Researcher: The target is an ArsR family transcriptional regulator from Halobellus, possibly a single domain of it: MTRRTVLQQLAELTDAQRRETTTVDALVSALDADEQTLTEHIDALVACELAHVDADGGVRATITGEELLALDTDEVIIVDPAGRSGDADA

The starting binder is a nanobody, numbered sequentially along its chain: EVQLVESGGGLVQAGGSLRLFCAASGFTFSDYLMAWLRQAPGKRREWVALIASGGATAYADSVKDRFTISRDNAKNTVSLQMNSLKPEDTAIYFCARSPDGEGFLWGQGTQVTVSS

Predicted structure:
Amino acid sequence: MTRRTVLQQLAELTDAQRRETTTVDALVSALDADEQTLTEHIDALVACELAHVDADGGVRATITGEELLALDTDEVIIVDPAGRSGDADA
Amino acid sequence: EVQLVESGGGLVQAGGSLRLFCAASGFTFSDYLMAWLRQAPGKRREWVALIASGGATAYADSVKDRFTISRDNAKNTVSLQMNSLKPEDTAIYFCARSPDGEGFLWGQGTQVTVSS
Repeated sequence: MTRRTVLQQLAELTDAQRRETTTVDALVSALDADEQTLTEHIDALVACELAHVDADGGVRATITGEELLALDTDEVIIVDPAGRSGDADA
Repeated sequence: EVQLVESGGGLVQAGGSLRLFCAASGFTFSDYLMAWLRQAPGKRREWVALIASGGATAYADSVKDRFTISRDNAKNTVSLQMNSLKPEDTAIYFCARSPDGEGFLWGQGTQVTVSS
């Protein structure tokens, strides 16, 4: 399971323009994933503004995330969460 | 009027380096995710690198560890340092701003040609 696969599933289950969200539990089920690993991918996608988590814990792709998927032919998204230092995560 | 102006492209031999620059104007630069896209002849436009408003970066697998995106919010610029260039990197490179409801906005592009 990769960050791109998580973003793809988010884009299929949610709608950025309508702000329609899904749950972490739904993503765990859809991806047959370990919840901790999934949460780490979601956090990286949020840091890169490709996903959004609302106050109630709902998760969705952003418009940026949806548009990146439409452009991108590569299978892997490698995220370097900046935090305060901008250091690479991978 | 929103403008993105790319520069720094050119002809370089394989294994060489180039640094691309993007000058942005007409919007609050620090609020937006910025990206580099590229399009080779006869191929789809693909993303290369992005840098979020908070500074987090992401890269396409094909350029990871060779390319570095950076931004300077004081100068409203985005840079792409491209090292270890390959002929496959030959493309028009576009600076892009994240969507504000209508898809990515991008400039006219700068040509990068990598000869073998």

How does it sit?

Modeller: All structures and binding outcomes here are computed predictions, and none comes from an assay. The binder's CDR2 lies against target Ala47 to Glu49 and forms backbone hydrogen bonds with the target strand at Ile78 and Asp80. CDR3 rests on the target helix carrying Ile63, Thr64, Glu67 and Leu71. In the framework, binder Leu37 and Trp47 cover target Leu71, Leu68 and Ile77.

Researcher: Does S53R+A56S+T57M+G101T make the binder stick better?

Modeller: Yes, predicted binding improves, and this variant becomes the template. In CDR2, Arg53 keeps the backbone hydrogen bond to target Glu49 and replaces serine's other hydrogen bond with packing and a salt bridge. Ser56 touches only target Ala47, giving up Cys48 and Pro81, while the backbone bond at binder position 57 moves from target Asp80 to Val79. In CDR3, Thr101 gains a backbone hydrogen bond to target Gln17. The new charge pair plausibly helps, but the four edits cannot be separated.

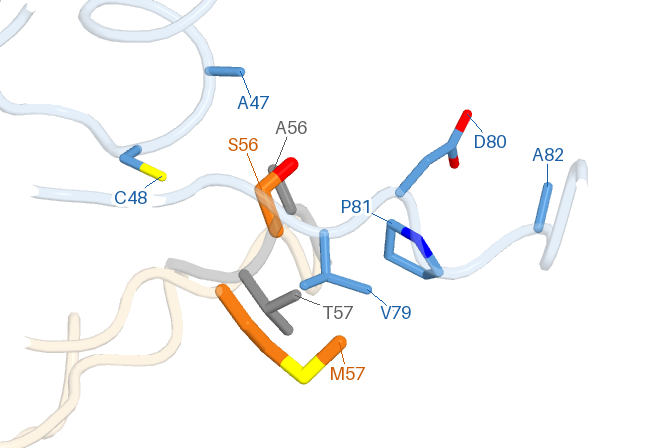
T57M and A56S near target Ala47, Cys48 and Val79 to Ala82, with old side chains gray, new ones orange and target residues blue. In every panel, a dashed line is a polar contact in that particular model; the text goes by what most predictions agree on, which may be fewer bonds.

Researcher: Would S56G+M57I+T101G+G103Y hurt its grip?

Modeller: Yes, it is predicted to weaken binding, so the template stays. Binder Gly56 only grazes target Ala47, Ile57 loses the backbone bond to target Val79, and Gly101 loses the one to target Gln17. Binder Tyr103, despite its size, hardly reaches target Glu67. The two new glycines may also loosen the loops.

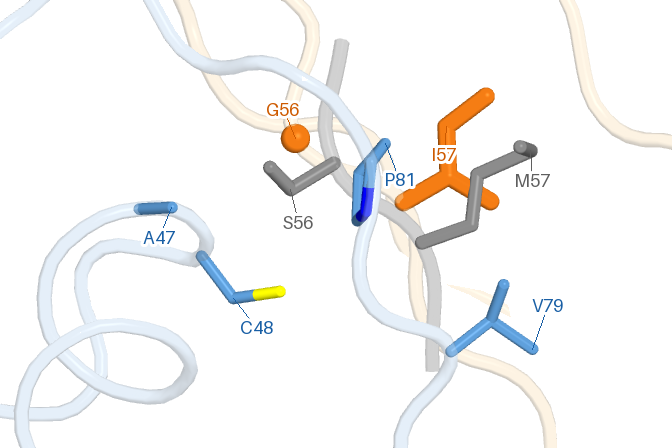
M57I and S56G beside target Ala47, Cys48, Val79 and Pro81.

Researcher: What's the binding outcome of P99L?

Modeller: A predicted improvement, and Leu99 joins the template. Locally it makes less contact: the CDR3 proline lay against target Ile63, Thr64 and Glu67, whereas leucine just brushes Thr64. Binder Thr101 also loses its bond to target Gln17. The gains are in the framework, where Leu37 and Arg45 pack against target Leu71 and Arg44 bonds to the backbone of target Ala70. Removing proline's rigid ring may let the whole binder settle differently.

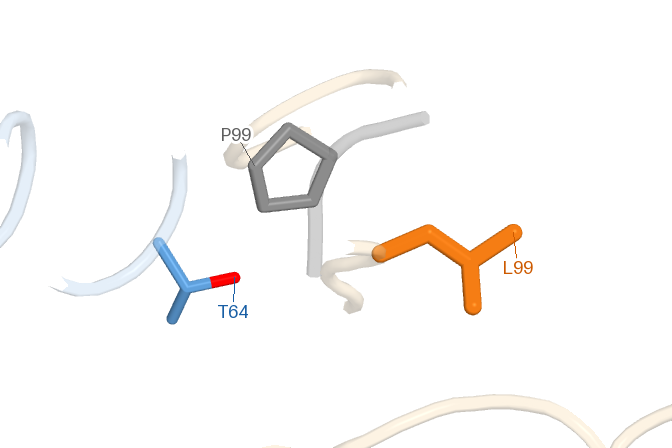
P99L by target Thr64, with the old binder overlaid on the new pose.

Researcher: Does D100P give a tighter hold?

Modeller: No, modelled binding is far worse. Asp100 in the template's CDR3 forms salt bridges with target Arg19 and Arg60, packs against Thr62 and bonds to the Ile63 backbone. Proline retains contact with those last two but has no charge for the arginines. Since this is a lone edit, the lost salt bridges are the likeliest cause, though backbone stiffening could contribute.

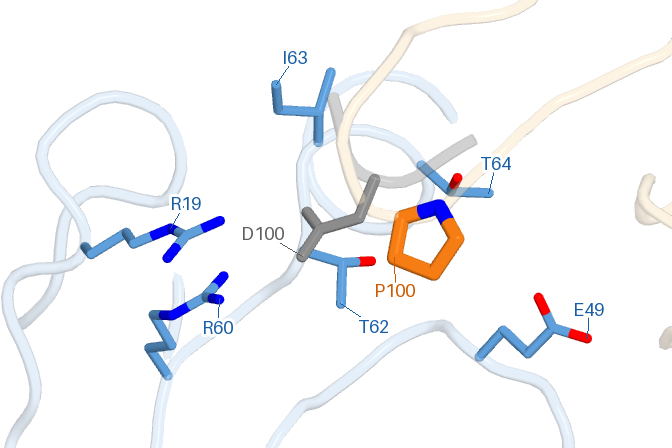
D100P among target Arg19, Glu49, Arg60 and Thr62 to Thr64.

Researcher: Would L50V+A58I+S98H+F104K weaken the interaction?

Modeller: Yes, severely in the prediction, which yields no reliable pose. In the template, binder Leu50 meets target Cys48 and Leu50, binder Ala58 meets target Val79, and binder Ser98 hydrogen-bonds to target Thr64. Binder Phe104 covers target Thr64, Glu67, Leu68 and Leu71. Putting a charged lysine on that partly greasy patch looks costly, but any of the four could be responsible.

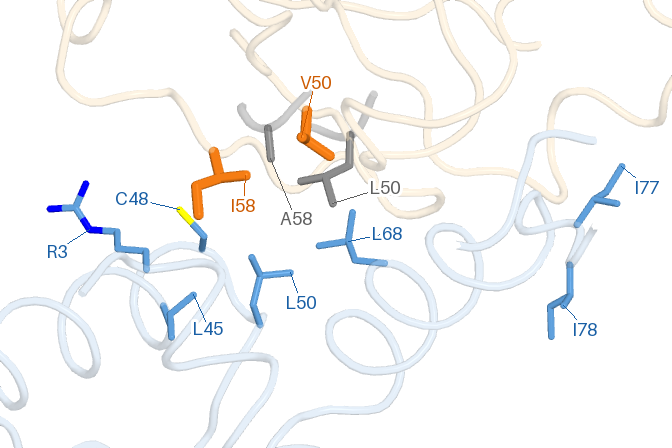
A58I and L50V near target Leu45, Cys48, Leu50, Leu68, Ile77 and Ile78.

Researcher: What does E102K do to binding?

Modeller: It causes a large predicted reduction. Glu102 in CDR3 only skims target Ile63 and Glu67. Lysine packs against that glutamate, which sounds favorable, yet binder Arg44, Arg45 and Leu50 lose their contacts with target Ala70, Leu71 and Cys48, respectively. Positive charge may be unwelcome in a loop that also faces two target arginines, but the local contacts do not explain the drop.

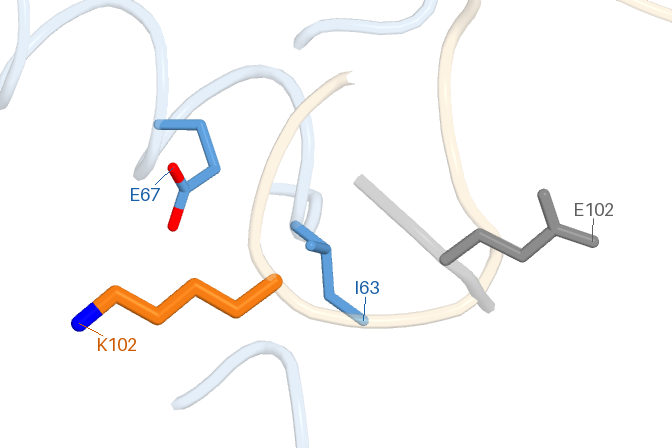
E102K by target Ile63 and Glu67, with the old binder overlaid on the new pose.

Researcher: Does L99N+E102W make it stick better?

Modeller: Yes, computed binding improves, and both edits enter the template. Binder Asn99 makes a backbone hydrogen bond to target Thr64, which leucine only brushed, and binder Asp100 adds one to target Arg19. Trp102 stays as marginal against target Ile63 and Glu67 as glutamate was. The gain may come from a better seated CDR3 backbone, though neither edit can be credited alone.

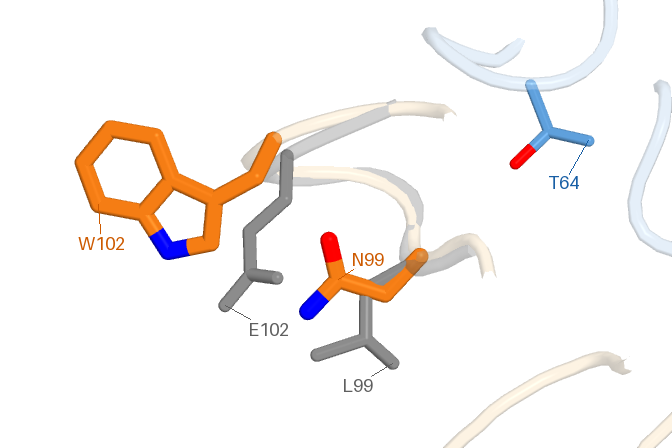
L99N and E102W with target Thr64.

Researcher: Would L50I hurt the grip?

Modeller: No, predicted binding holds steady, and the template keeps leucine. At this CDR2 position, isoleucine retains target Leu50 and trades target Cys48 for Leu68, while binder Met57 loses its touch on target Gly83. The hydrophobic patch seems to accept either shape at this size.

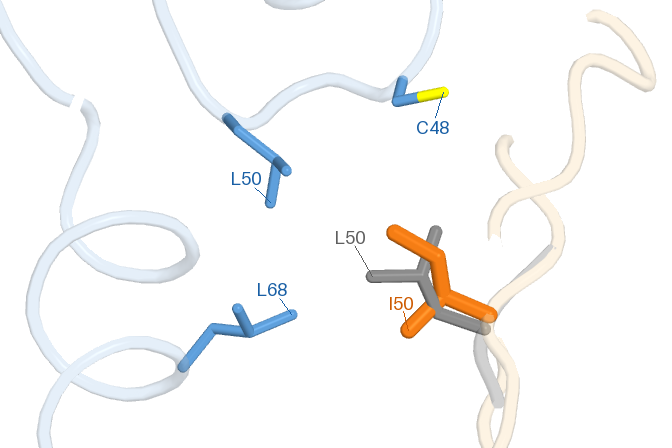
L50I against target Cys48, Leu50 and Leu68.

Researcher: What's the outcome of M57I by itself?

Modeller: No meaningful predicted shift, so methionine stays. Binder Met57 now has its backbone bond with target Asp80 and packs against Asp80 and Gly83. Isoleucine gives up that packing and bonds to target Val79 instead. Backbone pairing with the strand may matter more than which of these side chains is present. In the earlier, weaker variant containing Ile57, that bond was absent.

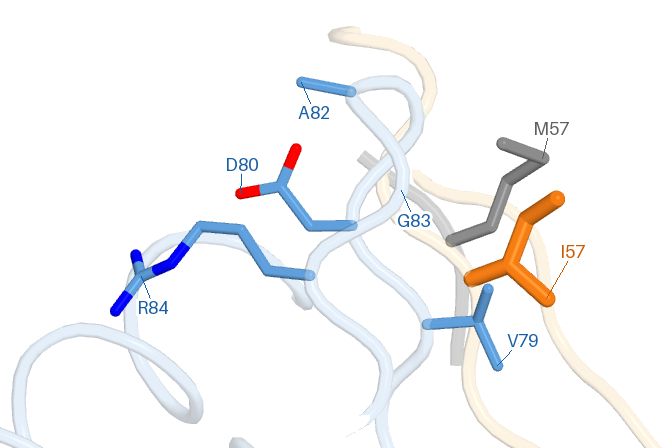
M57I beside target Val79, Asp80 and Ala82 to Arg84.

Researcher: Does R53S+M57L+D100P+F104P strengthen binding?

Modeller: No, the prediction is far worse, with no dependable placement of the binder. The edits remove the charges that pair with target Glu49, Arg19 and Arg60, along with the aromatic ring covering target Leu68 and Leu71. D100P was already damaging alone, so this says little about the others, including the mild change to leucine at binder position 57.

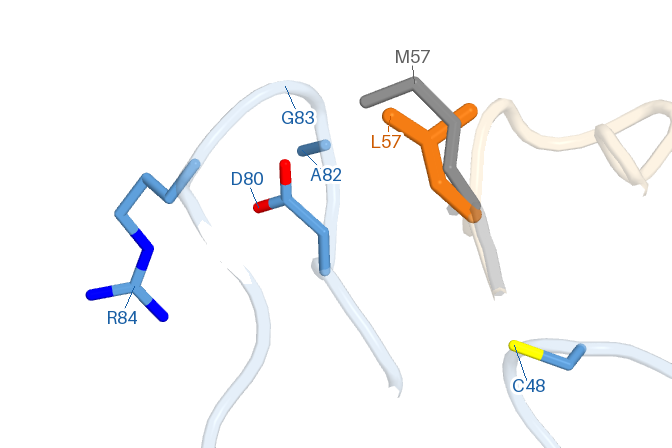
M57L near target Cys48, Asp80 and Ala82 to Arg84, with the variant overlaid on the earlier pose.

Researcher: Would D100T+G103R loosen its hold?

Modeller: Yes, modelled binding falls sharply. Binder Thr100 loses both salt bridges and only grazes target Ile63. Binder Arg103 finds no lasting partner, where glycine lightly touched target Ile63 and Glu67. Binder Trp47 and Met57 also lose their backbone bonds to target Leu71 and Asp80, and new contacts around target Val76 and Ile77 apparently do not compensate. This fits a need for the aspartate's charge, though the added arginine may share the blame.

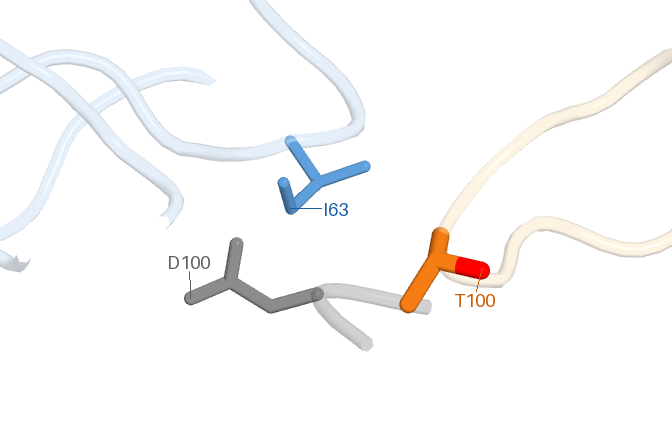
D100T by target Ile63, with the old binder overlaid on the new pose.

Researcher: What's the binding outcome of S56T+D100Y+G103F+F104I?

Modeller: A large predicted reduction, without a trustworthy pose. Threonine adds a methyl group where binder Ser56 meets target Ala47. In CDR3, tyrosine cannot replace aspartate's charge, phenylalanine adds bulk at a former glycine, and isoleucine offers the target helix less surface than Phe104. The missing aspartate could be enough, but nothing here isolates it.

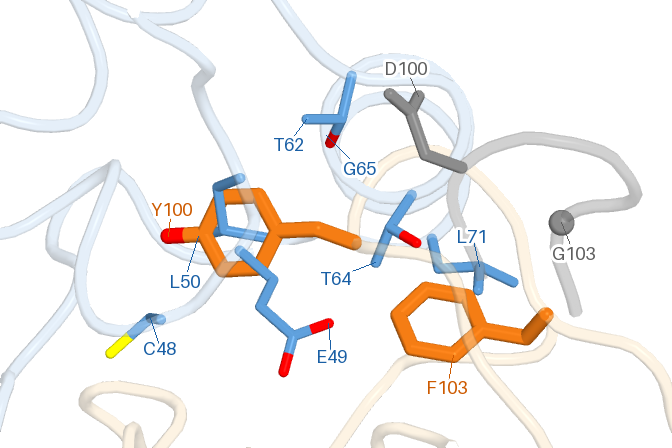
D100Y and G103F near target Glu49, Thr62, Thr64 and Gly65, with the variant overlaid on the earlier pose.

Researcher: Does M57H+A58Y+Y59L+G103W help it stick?

Modeller: No, predicted binding is much worse, and the binder has no convincing position. Binder residues 57 to 59 normally run along target Ile78 to Asp80, with a backbone bond at each end and little Ala58 against target Val79. Tyrosine in the middle may push the strands apart. Tryptophan at the lightly contacting binder position 103 could also disturb CDR3.

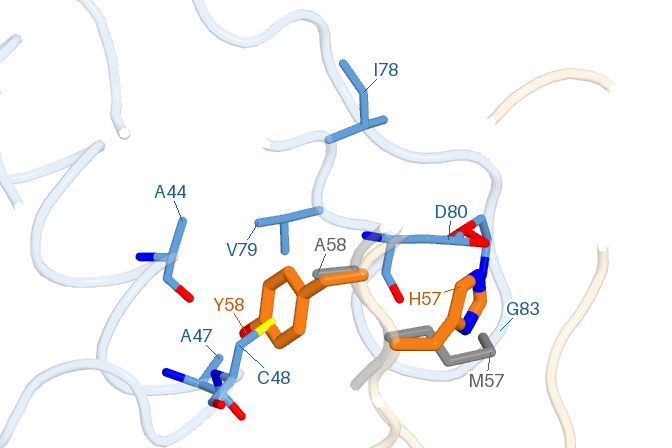
M57H and A58Y near target Ala47, Cys48 and Ile78 to Asp80, with the variant overlaid on the earlier pose.

Researcher: Would L33R+A52S+S98A+N99G hurt the grip?

Modeller: Yes, greatly in the model, which settles on no reliable complex. Leu33 in CDR1 sits against target Glu49 and Thr64, and binder Ala52 against target Cys48 and Glu49. Arginine and serine make these packed positions more polar. Binder Ala98 lacks serine's hydroxyl for bonding to target Thr64, and Gly99 adds flexibility. Placing an arginine near an acidic residue is evidently no guarantee, though the individual effects are unknown.

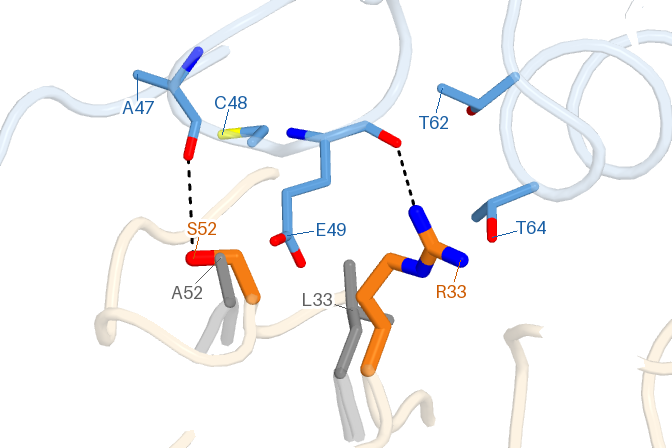
L33R and A52S near target Ala47 to Glu49, Thr62 and Thr64.

Researcher: What comes of L50A+T101L?

Modeller: A steep predicted loss, with the pose left uncertain. Alanine shortens the side chain that packs against target Cys48 and Leu50, while binder Thr101 had only faint contact with target Arg19 and Ile63. A gap at binder position 50 is the more natural suspect, since isoleucine is tolerated and both variants with smaller residues fare badly. Both carry other edits, however.

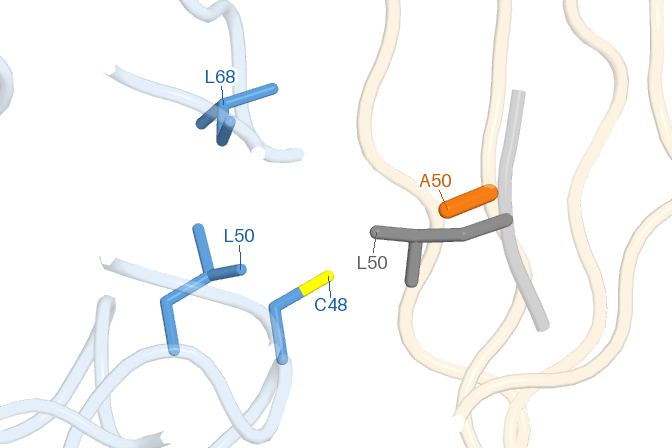
L50A by target Cys48, Leu50 and Leu68.

Researcher: Does A58Y+D100V make the binder stick better?

Modeller: No, computed binding is far worse, and no credible pose emerges. Tyrosine brings a large ring to where alanine met target Val79, and valine offers target Arg19 and Arg60 no charge. Both changes echo earlier losses, but only position 100 has been changed on its own.

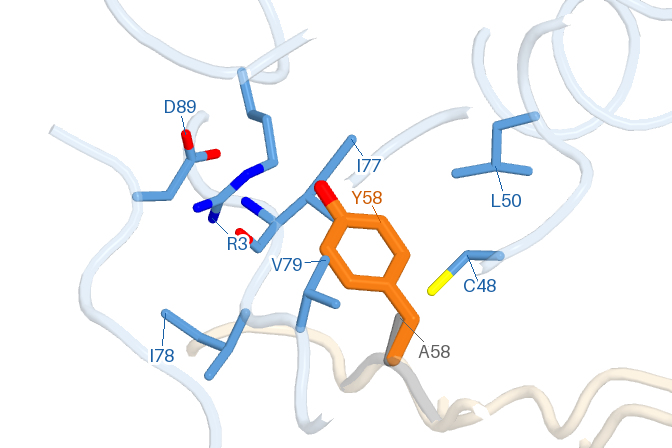
A58Y near target Cys48, Leu50 and Ile77 to Val79, with the variant overlaid on the earlier pose.

Researcher: Which design comes out best overall?

Modeller: The template carrying S53R+A56S+T57M+P99N+G101T+E102W relative to the start. It is predicted to bind far better than the starting design, with a confidently modelled interface.

Its sequence is: EVQLVESGGGLVQAGGSLRLFCAASGFTFSDYLMAWLRQAPGKRREWVALIARGGSMAYADSVKDRFTISRDNAKNTVSLQMNSLKPEDTAIYFCARSNDTWGFLWGQGTQVTVSS

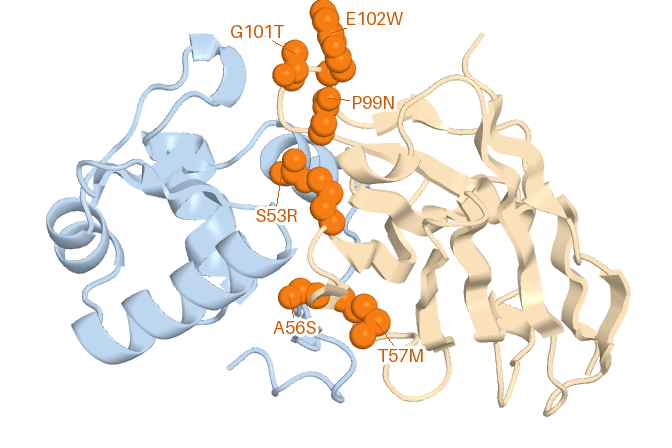
The whole final complex, with the target pale blue, the binder pale orange and side chains that differ from the start as orange spheres.

Researcher: What does this target want from a binder?

Modeller: The predictions most clearly favor aspartate at binder position 100, facing target Arg19 and Arg60. They also favor leucine or isoleucine at binder 50, and methionine or isoleucine at 57, with backbone pairing along target Ile78 to Asp80. Leucine beats proline at binder 99, and asparagine there does better still when paired with Trp102.

Less directly, they support binder Arg53 against target Glu49, a small residue at binder 58, Ser98 bonding to target Thr64, and hydrophobic cover of target Leu68 and Leu71 from binder Phe104, Trp47 and Leu37.

They argue against replacing Asp100 or putting lysine at 102. Shrinking binder position 50, enlarging 58 or 103, and replacing Phe104 also look unfavorable, although those warnings rest on combined edits.